The target is 2-amino-4-hydroxy-6-hydroxymethyldihydropteridine pyrophosphokinase from Chitinophagaceae.

Target sequence: MNTAYLLTGGNMGSREAQLARAKTLIHEQAGKVIQASSLYETSAWGNIPQPAFLNQVLCVETTLDATALLYKVLDIEQQMGRERSIKYGPRIIDIDVLLYEDLILETADLTVPHPFLHVRRFTLVPLAEIAPHFIHPVLNKSIHQLLLECPDALDVKKFSPENE

Starting minibinder sequence: MDESMRRVMREYRELMRRSATDPSLRAEARELRYIYIPAVEAYLERNGLAERFYDFRGSPYDPPPAFERAHAFLEELERQ

Co-folded model of the target and the binder:
């Protein structure tokens, strides 16, 4: 069993329901979800007007190696009907591999630790909720420290149904 | 491409070159890649070029850009 952290996100349809569906599929097909962050809402990235994103980080126990886990989460995205009709535009679901044990890996298909996790508040905020003391194996800083140092000023708010 | 980005690219090239022949620099080189790639993304966003960078991915699985692809994209951009 290996521990991995995944980021889920989306800004189409019922965002909360889509993230919950992704969590269920991950639990069934990729590995046991042993911890989940709150949902967090952020402004959309890019130059196309679009709805705000919801993001969540999941801690998963898996028997899959990091590359097999990547292919599994890509398959789950396809099962959920991922479409790419507009580059960088709205999407039903994205699932990113953030961390896999203390593995440092760079292949054509996968970079772990995720190369942007330490500079994106929409990633660091939910990750720090459930893994604040995890030490980034390349940067040798805790997730909490990376959040404090993060240059991203994007507003990231804990999501509550009464806020919609 | 502006002068500050060219300096970042030169620093990256130099450390990659040195680390190819000096194993004691491998950890530093890896750390620099984790600094360099977000600097590239910030540059591309400031200049409205982010869409062109994502076209350089080349993978059918659509993972985060590999460090080598980010560098190659900037080299191509500099040549234009």
């Amino acid at each position: 069993m290996n521990t991995a952290y995944l980021l889920t996100g989306g800004n189409m349809g019922s965002r909360e329901a889509q993230l919950a569906r992704a969590k269920t599929l991950i639990h069934e097909q990729a590995g046991k979800v042993i911890q989940a962050s709150s949902l967090y809402e952020t402004s959309a990235w890019g130059n196309i007007p679009q709805p705000a994103f919801l993001n969540q980080v999941l801690c998963v126990e898996t028997t899959l190696d990091a590359t097999a886990l990547l292919y599994k989460v890509l398959d789950i995205e396809q099962q959920m009907g991922r479409e790419r009709s507009i580059k960088y535009g709205p999407r039903i679901i994205d699932i990113d591999v953030l961390l896999y044990e203390d593995l440092i890996l760079e292949t054509a298909d996968l970079t772990v630790p995720h190369p942007f996790l330490h500079v994106r508040r929409f990633t660091l905020v939910p990750l720090a909720e459930i893994a604040p003391h995890f030490i980034h194996p390349v940067l040798n800083k805790s997730i909490h420290q990376l959040l404090l140092e993060c240059p991203d000023a994007l507003d990231v708010k804990k999501f509550s149904p009464e806020n919609e | 491409m502006d002068e500050s980005m060219r300096r970042v690219m030169r620093e990256y090239r130099e450390l990659m070159r040195r680390s190819a022949t000096d194993p004691s620099l491998r950890a530093e080189a890896r750390e620099l890649r984790y600094i360099y790639i977000p600097a590239v993304e910030a540059y591309l966003e400031r200049n409205g070029l982010a869409e062109r960078f994502y076209d350089f991915r080349g993978s059918p699985y659509d993972p985060p850009p590999a460090f080598e692809r980010a560098h190659a994209f900037l080299e191509e951009l500099e040549r234009q």

Every structure and binding outcome described here was predicted computationally, not measured.

## Step 1: Helices 2 and 3

The first variant was E41R/A50I/Y54Q/R57Y. Binder E41, in helix 2, formed a salt bridge with target R120 and lay against target W45 and F116. In helix 3, Y54 also touched W45, while A50 and R57 had no steady partners.

The calculation disfavored the set, so the starting design remained the running best. No reliable binding pose emerged. An arginine facing target R120 may have turned attraction into repulsion, though the other substitutions could share the blame.

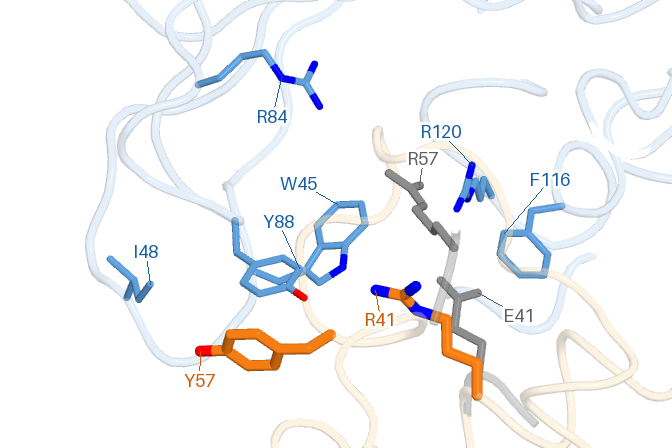
E41R/R57Y, with old side chains in gray, new ones in orange, and target residues including W45, F116 and R120 in blue. Here and below, any dashes link polar atoms that lie close in one sampled model; the text counts only contacts that most of the models share.

## Step 2: The loop and helix 4

D62E/R69Y lengthened a loop aspartate that had no lasting target contact and replaced a helix 4 arginine that hydrogen-bonded to the backbone of target A108.

Predicted binding was essentially unchanged, and neither substitution was kept. The binder shifted, with E62 grazing target K87 and A108 and Y69 finding no partner. The arginine's hydrogen bond was apparently dispensable.

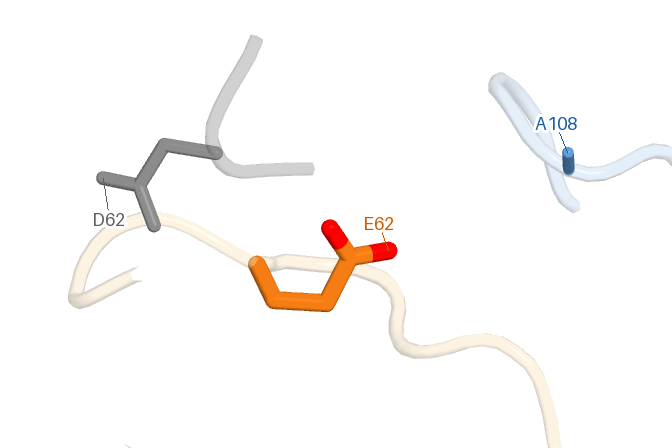
D62E beside target A108, with the old binder overlaid on the new pose.

## Step 3: Two glutamines

Next came Y34Q/P64Q. Binder Y34, in helix 2, nestled among target P113, P115, H118, H136 and V138, hydrogen-bonding to the P113 backbone and, through its own backbone, to H118. Loop residue P64 rested on target H114 and P115.

This pair was expected to reduce affinity sharply and was dropped. The binder could not be placed with confidence. Glutamine probably cannot fill the space of an aromatic ring, and losing proline may also have loosened the loop.

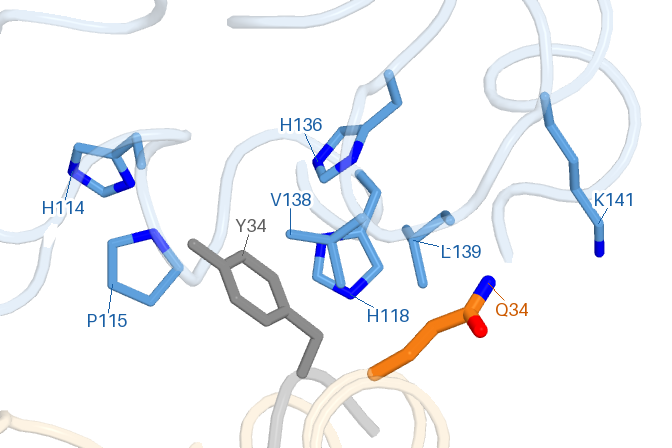
Y34Q overlaid on the earlier pose, near target P115, H118, H136 and V138.

## Step 4: Methionine and serine

Y54M/D62S exchanged the helix 3 tyrosine lying on target W45 and neutralized the unengaged loop aspartate.

The combination was predicted to boost binding and became the running best. In a shifted pose, M54 had no steady contact, but S62 hydrogen-bonded to the backbone of target A108 and touched target D109. Binder F56 reached target F116, and binder Y61 made a backbone-to-backbone hydrogen bond with target L110, although binder F67 left target P115. A small neutral residue plausibly sits beside acidic D109 more easily than a carboxylate does.

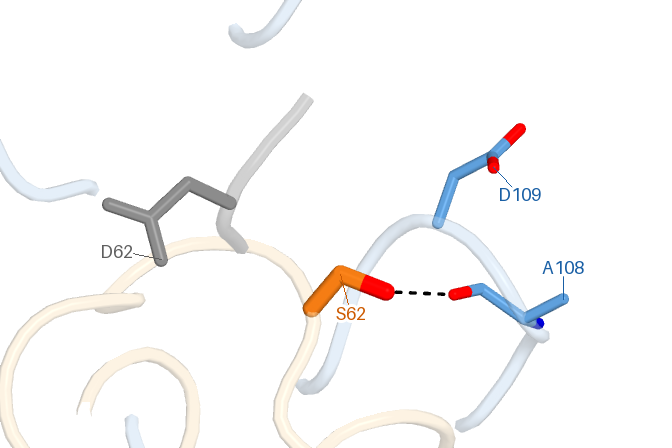
D62S with target A108 and D109, the old binder overlaid on the new pose.

## Step 5: Two alanines and a valine

In R33A/L44A/P60V, helix 2 gave up R33, which formed a salt bridge with target E106, and L44, which lay off the interface. Loop residue P60 had hydrogen-bonded through its backbone to target H114.

The variant was strongly disfavored by the calculation and set aside. It had no dependable pose. The missing salt bridge, a more flexible loop or poorer packing within the binder could each have contributed.

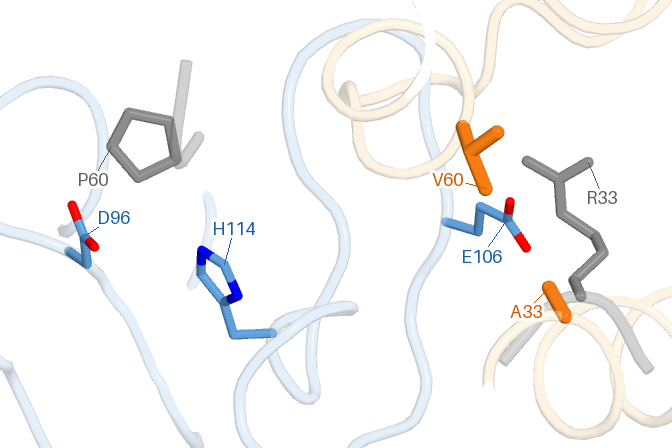
P60V/R33A overlaid on the earlier pose, with target D96, E106 and H114.

## Step 6: From helix 2 to the loop

P38I/E41Y/A50M/Y61R changed four positions. Binder P38 touched target F116 and V119, binder E41 met target F116 and R120, and A50 had no partner. In the loop, Y61 lay against target L70, L74 and D96, hydrogen-bonding to target E77 and the backbones of I95 and D96.

Together these were expected to enhance affinity, and all were carried forward. As the pose moved, R61 formed salt bridges with target E77 and D96 and kept the I95 hydrogen bond. I38 contacted target H118 and V119, Y41 covered target F116, V119 and P151, and M50 stayed unengaged. Arginine likely suited the acidic site and tyrosine the nonpolar patch, but neither was tested alone.

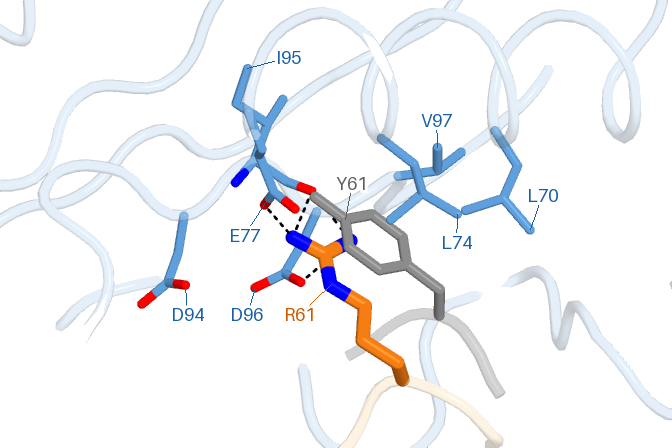
Y61R among target residues including E77, D94, I95 and D96.

## Step 7: Histidine and asparagine

I38H/E51N replaced the new isoleucine, which rested on target H118 and V119, and a helix 3 glutamate touching target I48.

The calculation favored the pair, making it the running best. H38 lay against target V119 and P151 and hydrogen-bonded to the backbone of target E149, while N51 bonded to the backbone of target G46. Both new side chains can donate hydrogen bonds to backbone carbonyls, which their predecessors could not, and this may account for the gain.

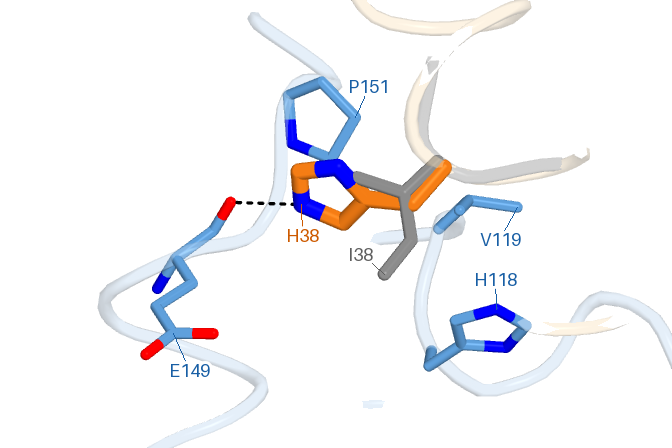
I38H with target H118, V119, E149 and P151.

## Step 8: Positions 45, 64 and 66

E45Q/P64L/A66Q followed. Binder E45, in helix 2, touched target A153 and sat near the like charge of target D152. P64 now had no steady contact, and A66, in helix 4, lay against target P115 and F116.

Expected affinity stayed about level, so the running best held. The pose shifted, Q45 only brushed target P151, D152 and A153, L64 stayed clear, and Q66 retained only target P115. Any relief of repulsion may have been offset by lost packing, or by binder R57 approaching target R120.

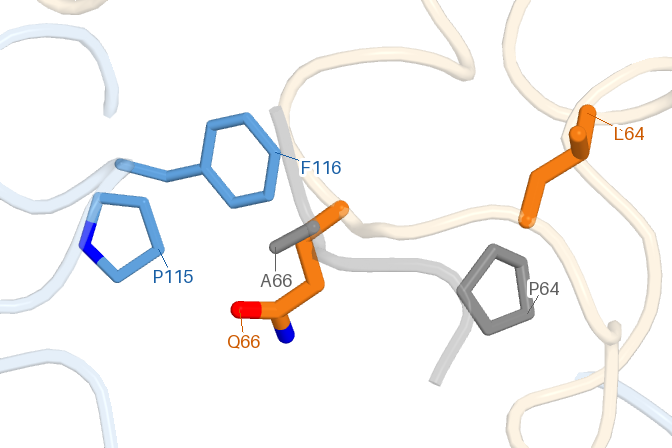
A66Q/P64L near target P115 and F116.

## Step 9: Positions 45 and 58

E45Q/G58R again removed the charge near target D152, this time also replacing a loop glycine with no regular target partner.

The pair was predicted to diminish binding and was discarded. Q45 touched target P151 and R58 reached target W45, but the binder moved: A66 and F67 both left target P115, and A66 also left F116. The new contacts seemingly did not repay the loss of helix 4 packing.

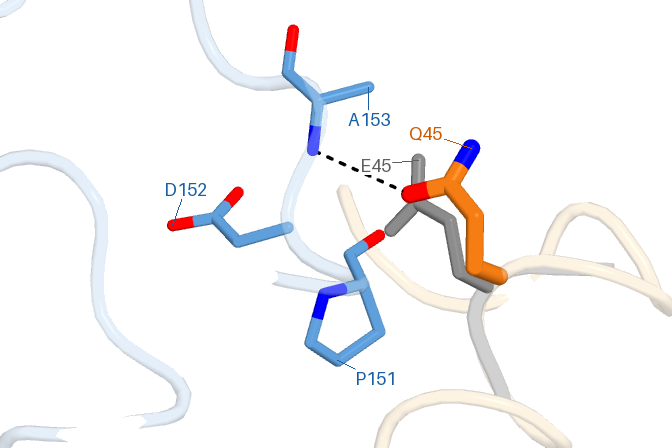
E45Q beside target P151, D152 and A153.

## Step 10: Positions 45 and 53

E45Q/F53L combined the same neutralization near target D152 with a smaller replacement for F53, a helix 3 residue that made no steady target contact.

The calculation disfavored this heavily, and it was not kept. No trustworthy pose was found, so contacts cannot explain the drop. Since two earlier E45Q variants had retained a pose, suspicion falls on the loss of F53, which may support the binder's own fold.

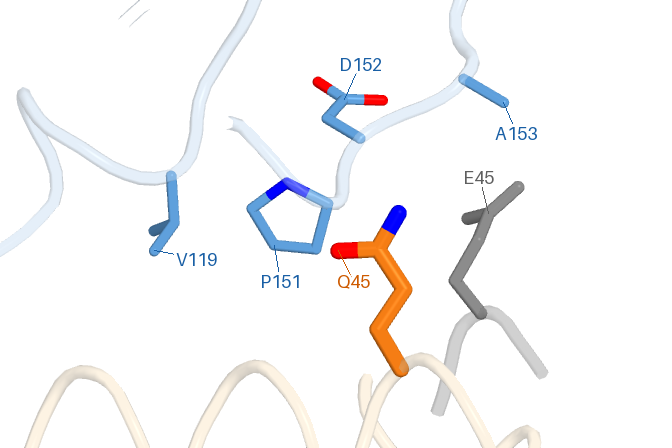
E45Q with target V119, P151, D152 and A153.

## Step 11: Leucine and asparagine

Y34L/R61N altered two separate sites. Binder Y34 hydrogen-bonded to target P113 and sat among target H118, H136, V138 and L139, while binder R61 paired with target E77 and D96.

These substitutions were predicted to diminish binding greatly and were rejected. The variant lacked a convincing pose. Leucine has neither tyrosine's ring nor its hydroxyl, and asparagine has neither arginine's reach nor its charge, so both sites may have suffered.

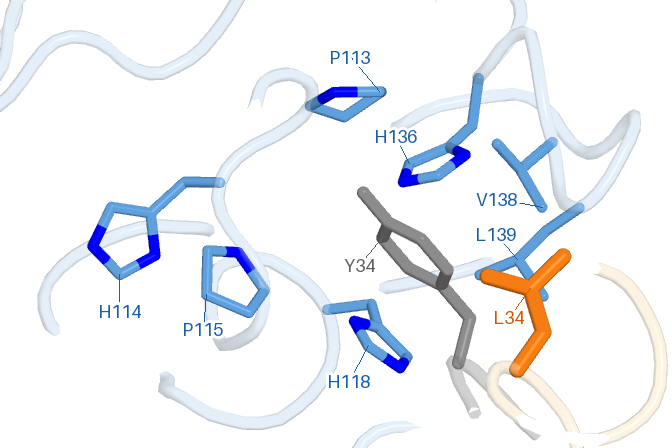
Y34L overlaid on the earlier pose, near target P113, H118, H136, V138 and L139.

## Step 12: Four interface positions

In E31Q/Y41F/R61K/F67R, every original residue touched the target. Binder E31 met target V138, Y41 covered target F116 and V119, R61 bridged target E77 and D96, and F67 rested on target P115.

The set was expected to reduce affinity substantially, leaving the running best in place. Its binding geometry was uncertain. Three substitutions look conservative, but F67R put a charge where a ring had met proline, and even lysine may be a poor stand-in for arginine.

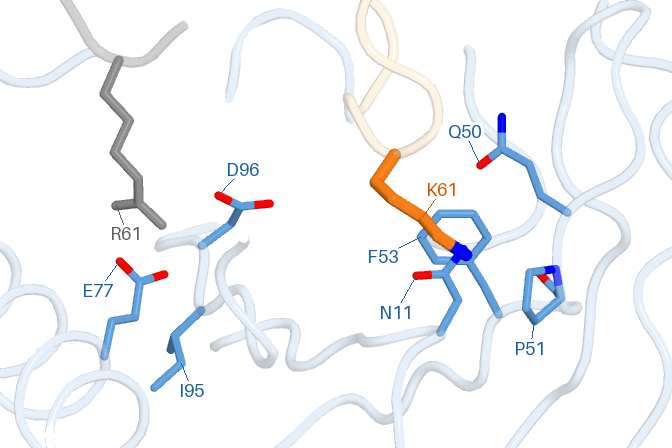
R61K overlaid on the earlier pose, with target residues including E77, I95 and D96.

## Step 13: Two acids and a lysine

N51E/S59D/R61K replaced binder N51, hydrogen-bonded to target G46, loop residue S59, which skimmed target R120, and R61, the partner of target E77 and D96.

Strongly disfavored by the calculation, this variant was also dropped. Again there was no reliable pose. R61K was shared with the previous step, suggesting that the acidic site needs arginine's broad hydrogen-bonding group as well as its charge, although the two added acids cloud that reading.

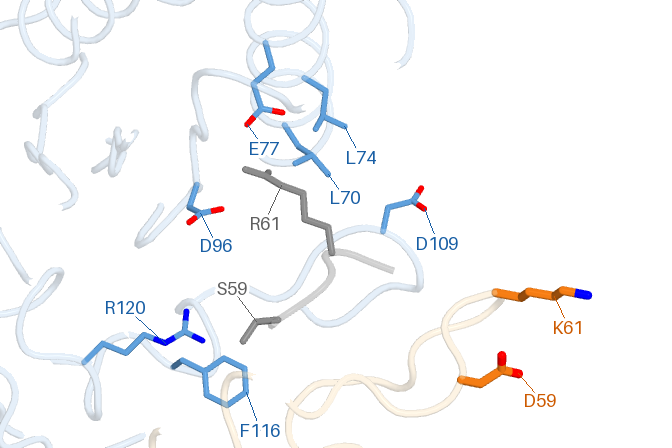
R61K/S59D overlaid on the earlier pose, near target E77, D96, D109 and R120.

## Step 14: Three charged residues

E45Q/R57L/E75Q removed three charges. Binder E45 touched target A153 close to D152, whereas R57 in helix 3 and E75 in helix 4 had no lasting target contacts.

The trio was predicted to boost binding and became the running best. Q45 hydrogen-bonded to the backbone of target A153, L57 settled against target F116, and Q75 remained off the interface. Less repulsion and more nonpolar packing are plausible reasons. E45Q had brought no net gain in three earlier combinations, so it cannot take the credit alone.

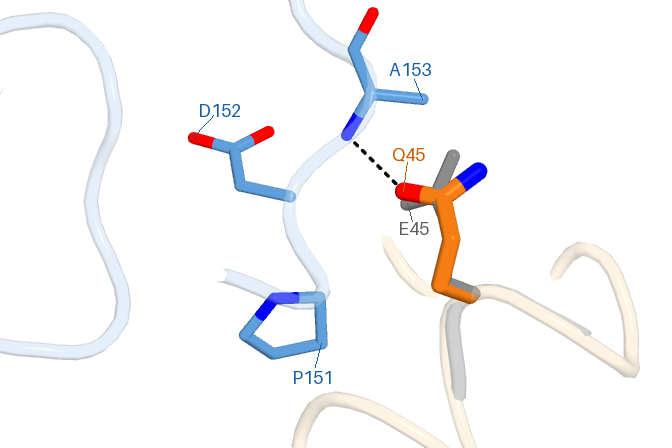
E45Q next to target P151, D152 and A153.

## Step 15: Positions 31, 58 and 70

E31Q/G58R/A70L changed the helix 2 glutamate touching target V138, along with loop G58 and helix 4 A70, neither of which engaged the target.

The calculation disfavored the result, and the running best stood. Q31 added a hydrogen bond to the backbone of target V138, while R58 and L70 found no partners. Elsewhere, binder Y41, L57 and R61 lost contacts with target P151, F116 and E77, respectively. Small rearrangements may have outweighed the new bond.

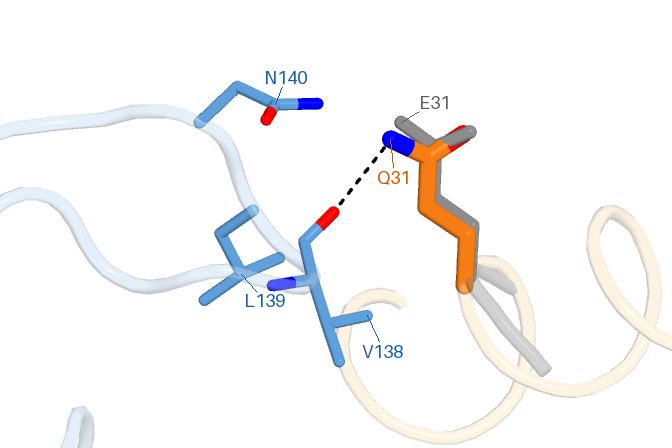
E31Q with target V138, L139 and N140.

## Step 16: Neighbors in helix 4

A66Q/F67L replaced adjacent binder residues that both lay on target P115. A66 also touched target F116, and F67 reached target E106 and T111.

This pair was expected to reduce affinity severely and was not retained. The pose shifted, and neither new side chain held a steady contact. Since A66Q had been tolerated in step 8, albeit in another background, losing the phenylalanine ring probably contributed much of the damage.

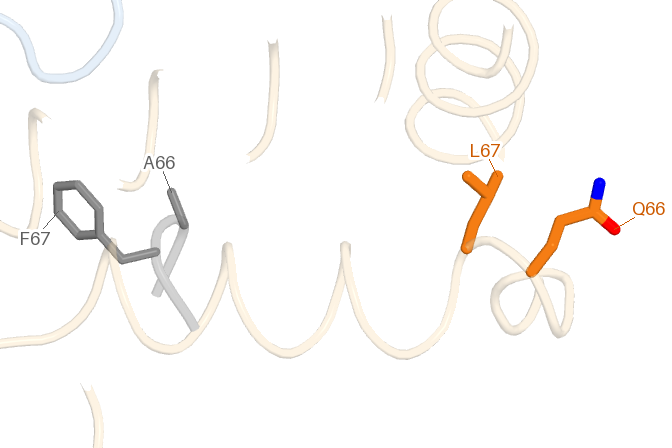
F67L/A66Q, with the old binder overlaid on the new pose and no target residue near enough to draw.

## Step 17: Two small residues

G58R/A66Q enlarged both the unengaged loop glycine and the alanine lying against target P115 and F116.

The substitutions were predicted to diminish binding, so neither was adopted. In an altered pose, R58 merely skimmed target W45, Q50, K87 and Y88, and Q66 hardly reached F116. Binder L57 left F116, and R61 lost its salt bridge to target E77. Alanine likely fits this nonpolar surface more snugly than glutamine.

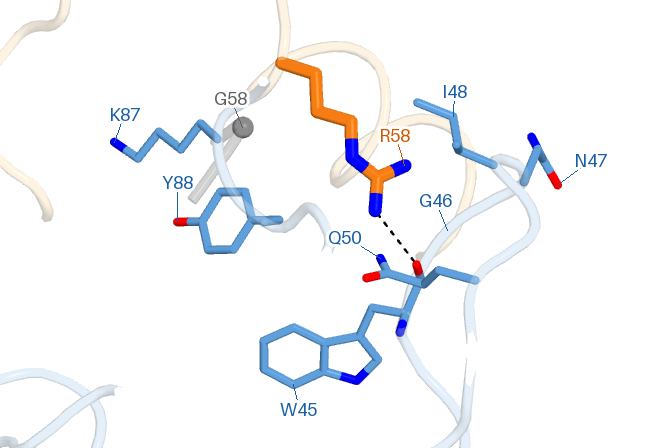
G58R near target residues including W45, Q50, K87 and Y88.

## Step 18: Glycine and proline

G58R/P64L changed two loop residues: G58, without a target partner, and P64, which by now touched target A108 and D109.

The calculation showed no clear preference, and the running best was retained. R58 brushed target W45 and Q50, and L64 made no steady contact. Binder L57 and R61 again lost their links to target F116 and E77, so those losses alone probably do not explain the preceding three results.

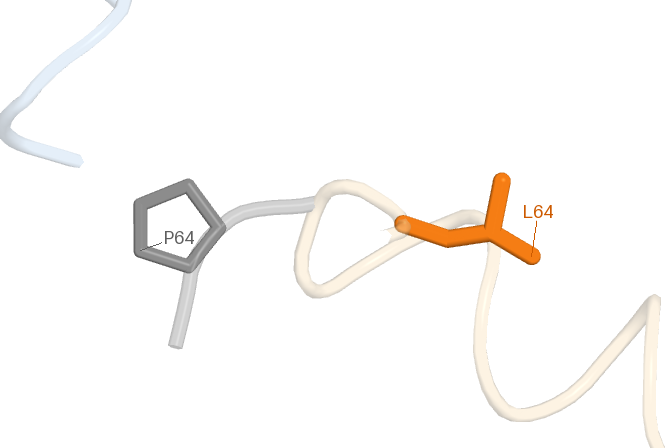
P64L, with the old binder overlaid on the new pose and no target residue within drawing range.

## What the predictions favor

The best design overall came from step 14 and was expected to enhance affinity greatly over the start, with a confidently modelled interface. It carried P38H/E41Y/E45Q/A50M/E51N/Y54M/R57L/Y61R/D62S/E75Q.

Final sequence: MDESMRRVMREYRELMRRSATDPSLRAEARELRYIYIHAVYAYLQRNGLMNRFMDFLGSPRSPPPAFERAHAFLQELERQ

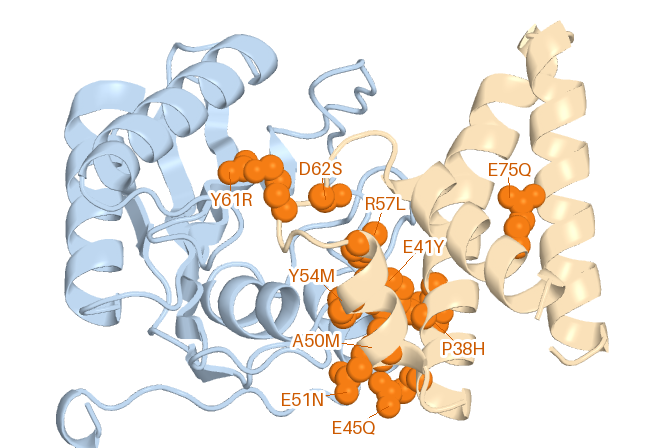
The final complex, with the target pale blue, the binder pale orange and side chains that differ from the start as orange spheres.

Substitutions always came in groups, so preferences at single positions are inferences. Along binder helix 2, the predictions favored tyrosine at 34 among target P113, H118, H136 and V138, with arginine at 33 facing target E106. Binder I37 and Y41 covered the nonpolar patch at target F116 and V119, while a small A66 and an aromatic F67 held helix 4 against target P115.

In the binder's loop, they favored arginine at 61, paired with target E77 and D96. Around the edges, they favored neutral hydrogen-bonding side chains able to reach the target backbone, as binder H38, Q45, N51 and S62 each did when introduced.

The predictions argue against trading the binder's rings at 34, 53 or 67 for nonaromatic side chains, removing R33, or replacing R61, even with lysine. Arginine at 58 brought no predicted gain in any combination, and an added peripheral contact was no guarantee of better predicted binding.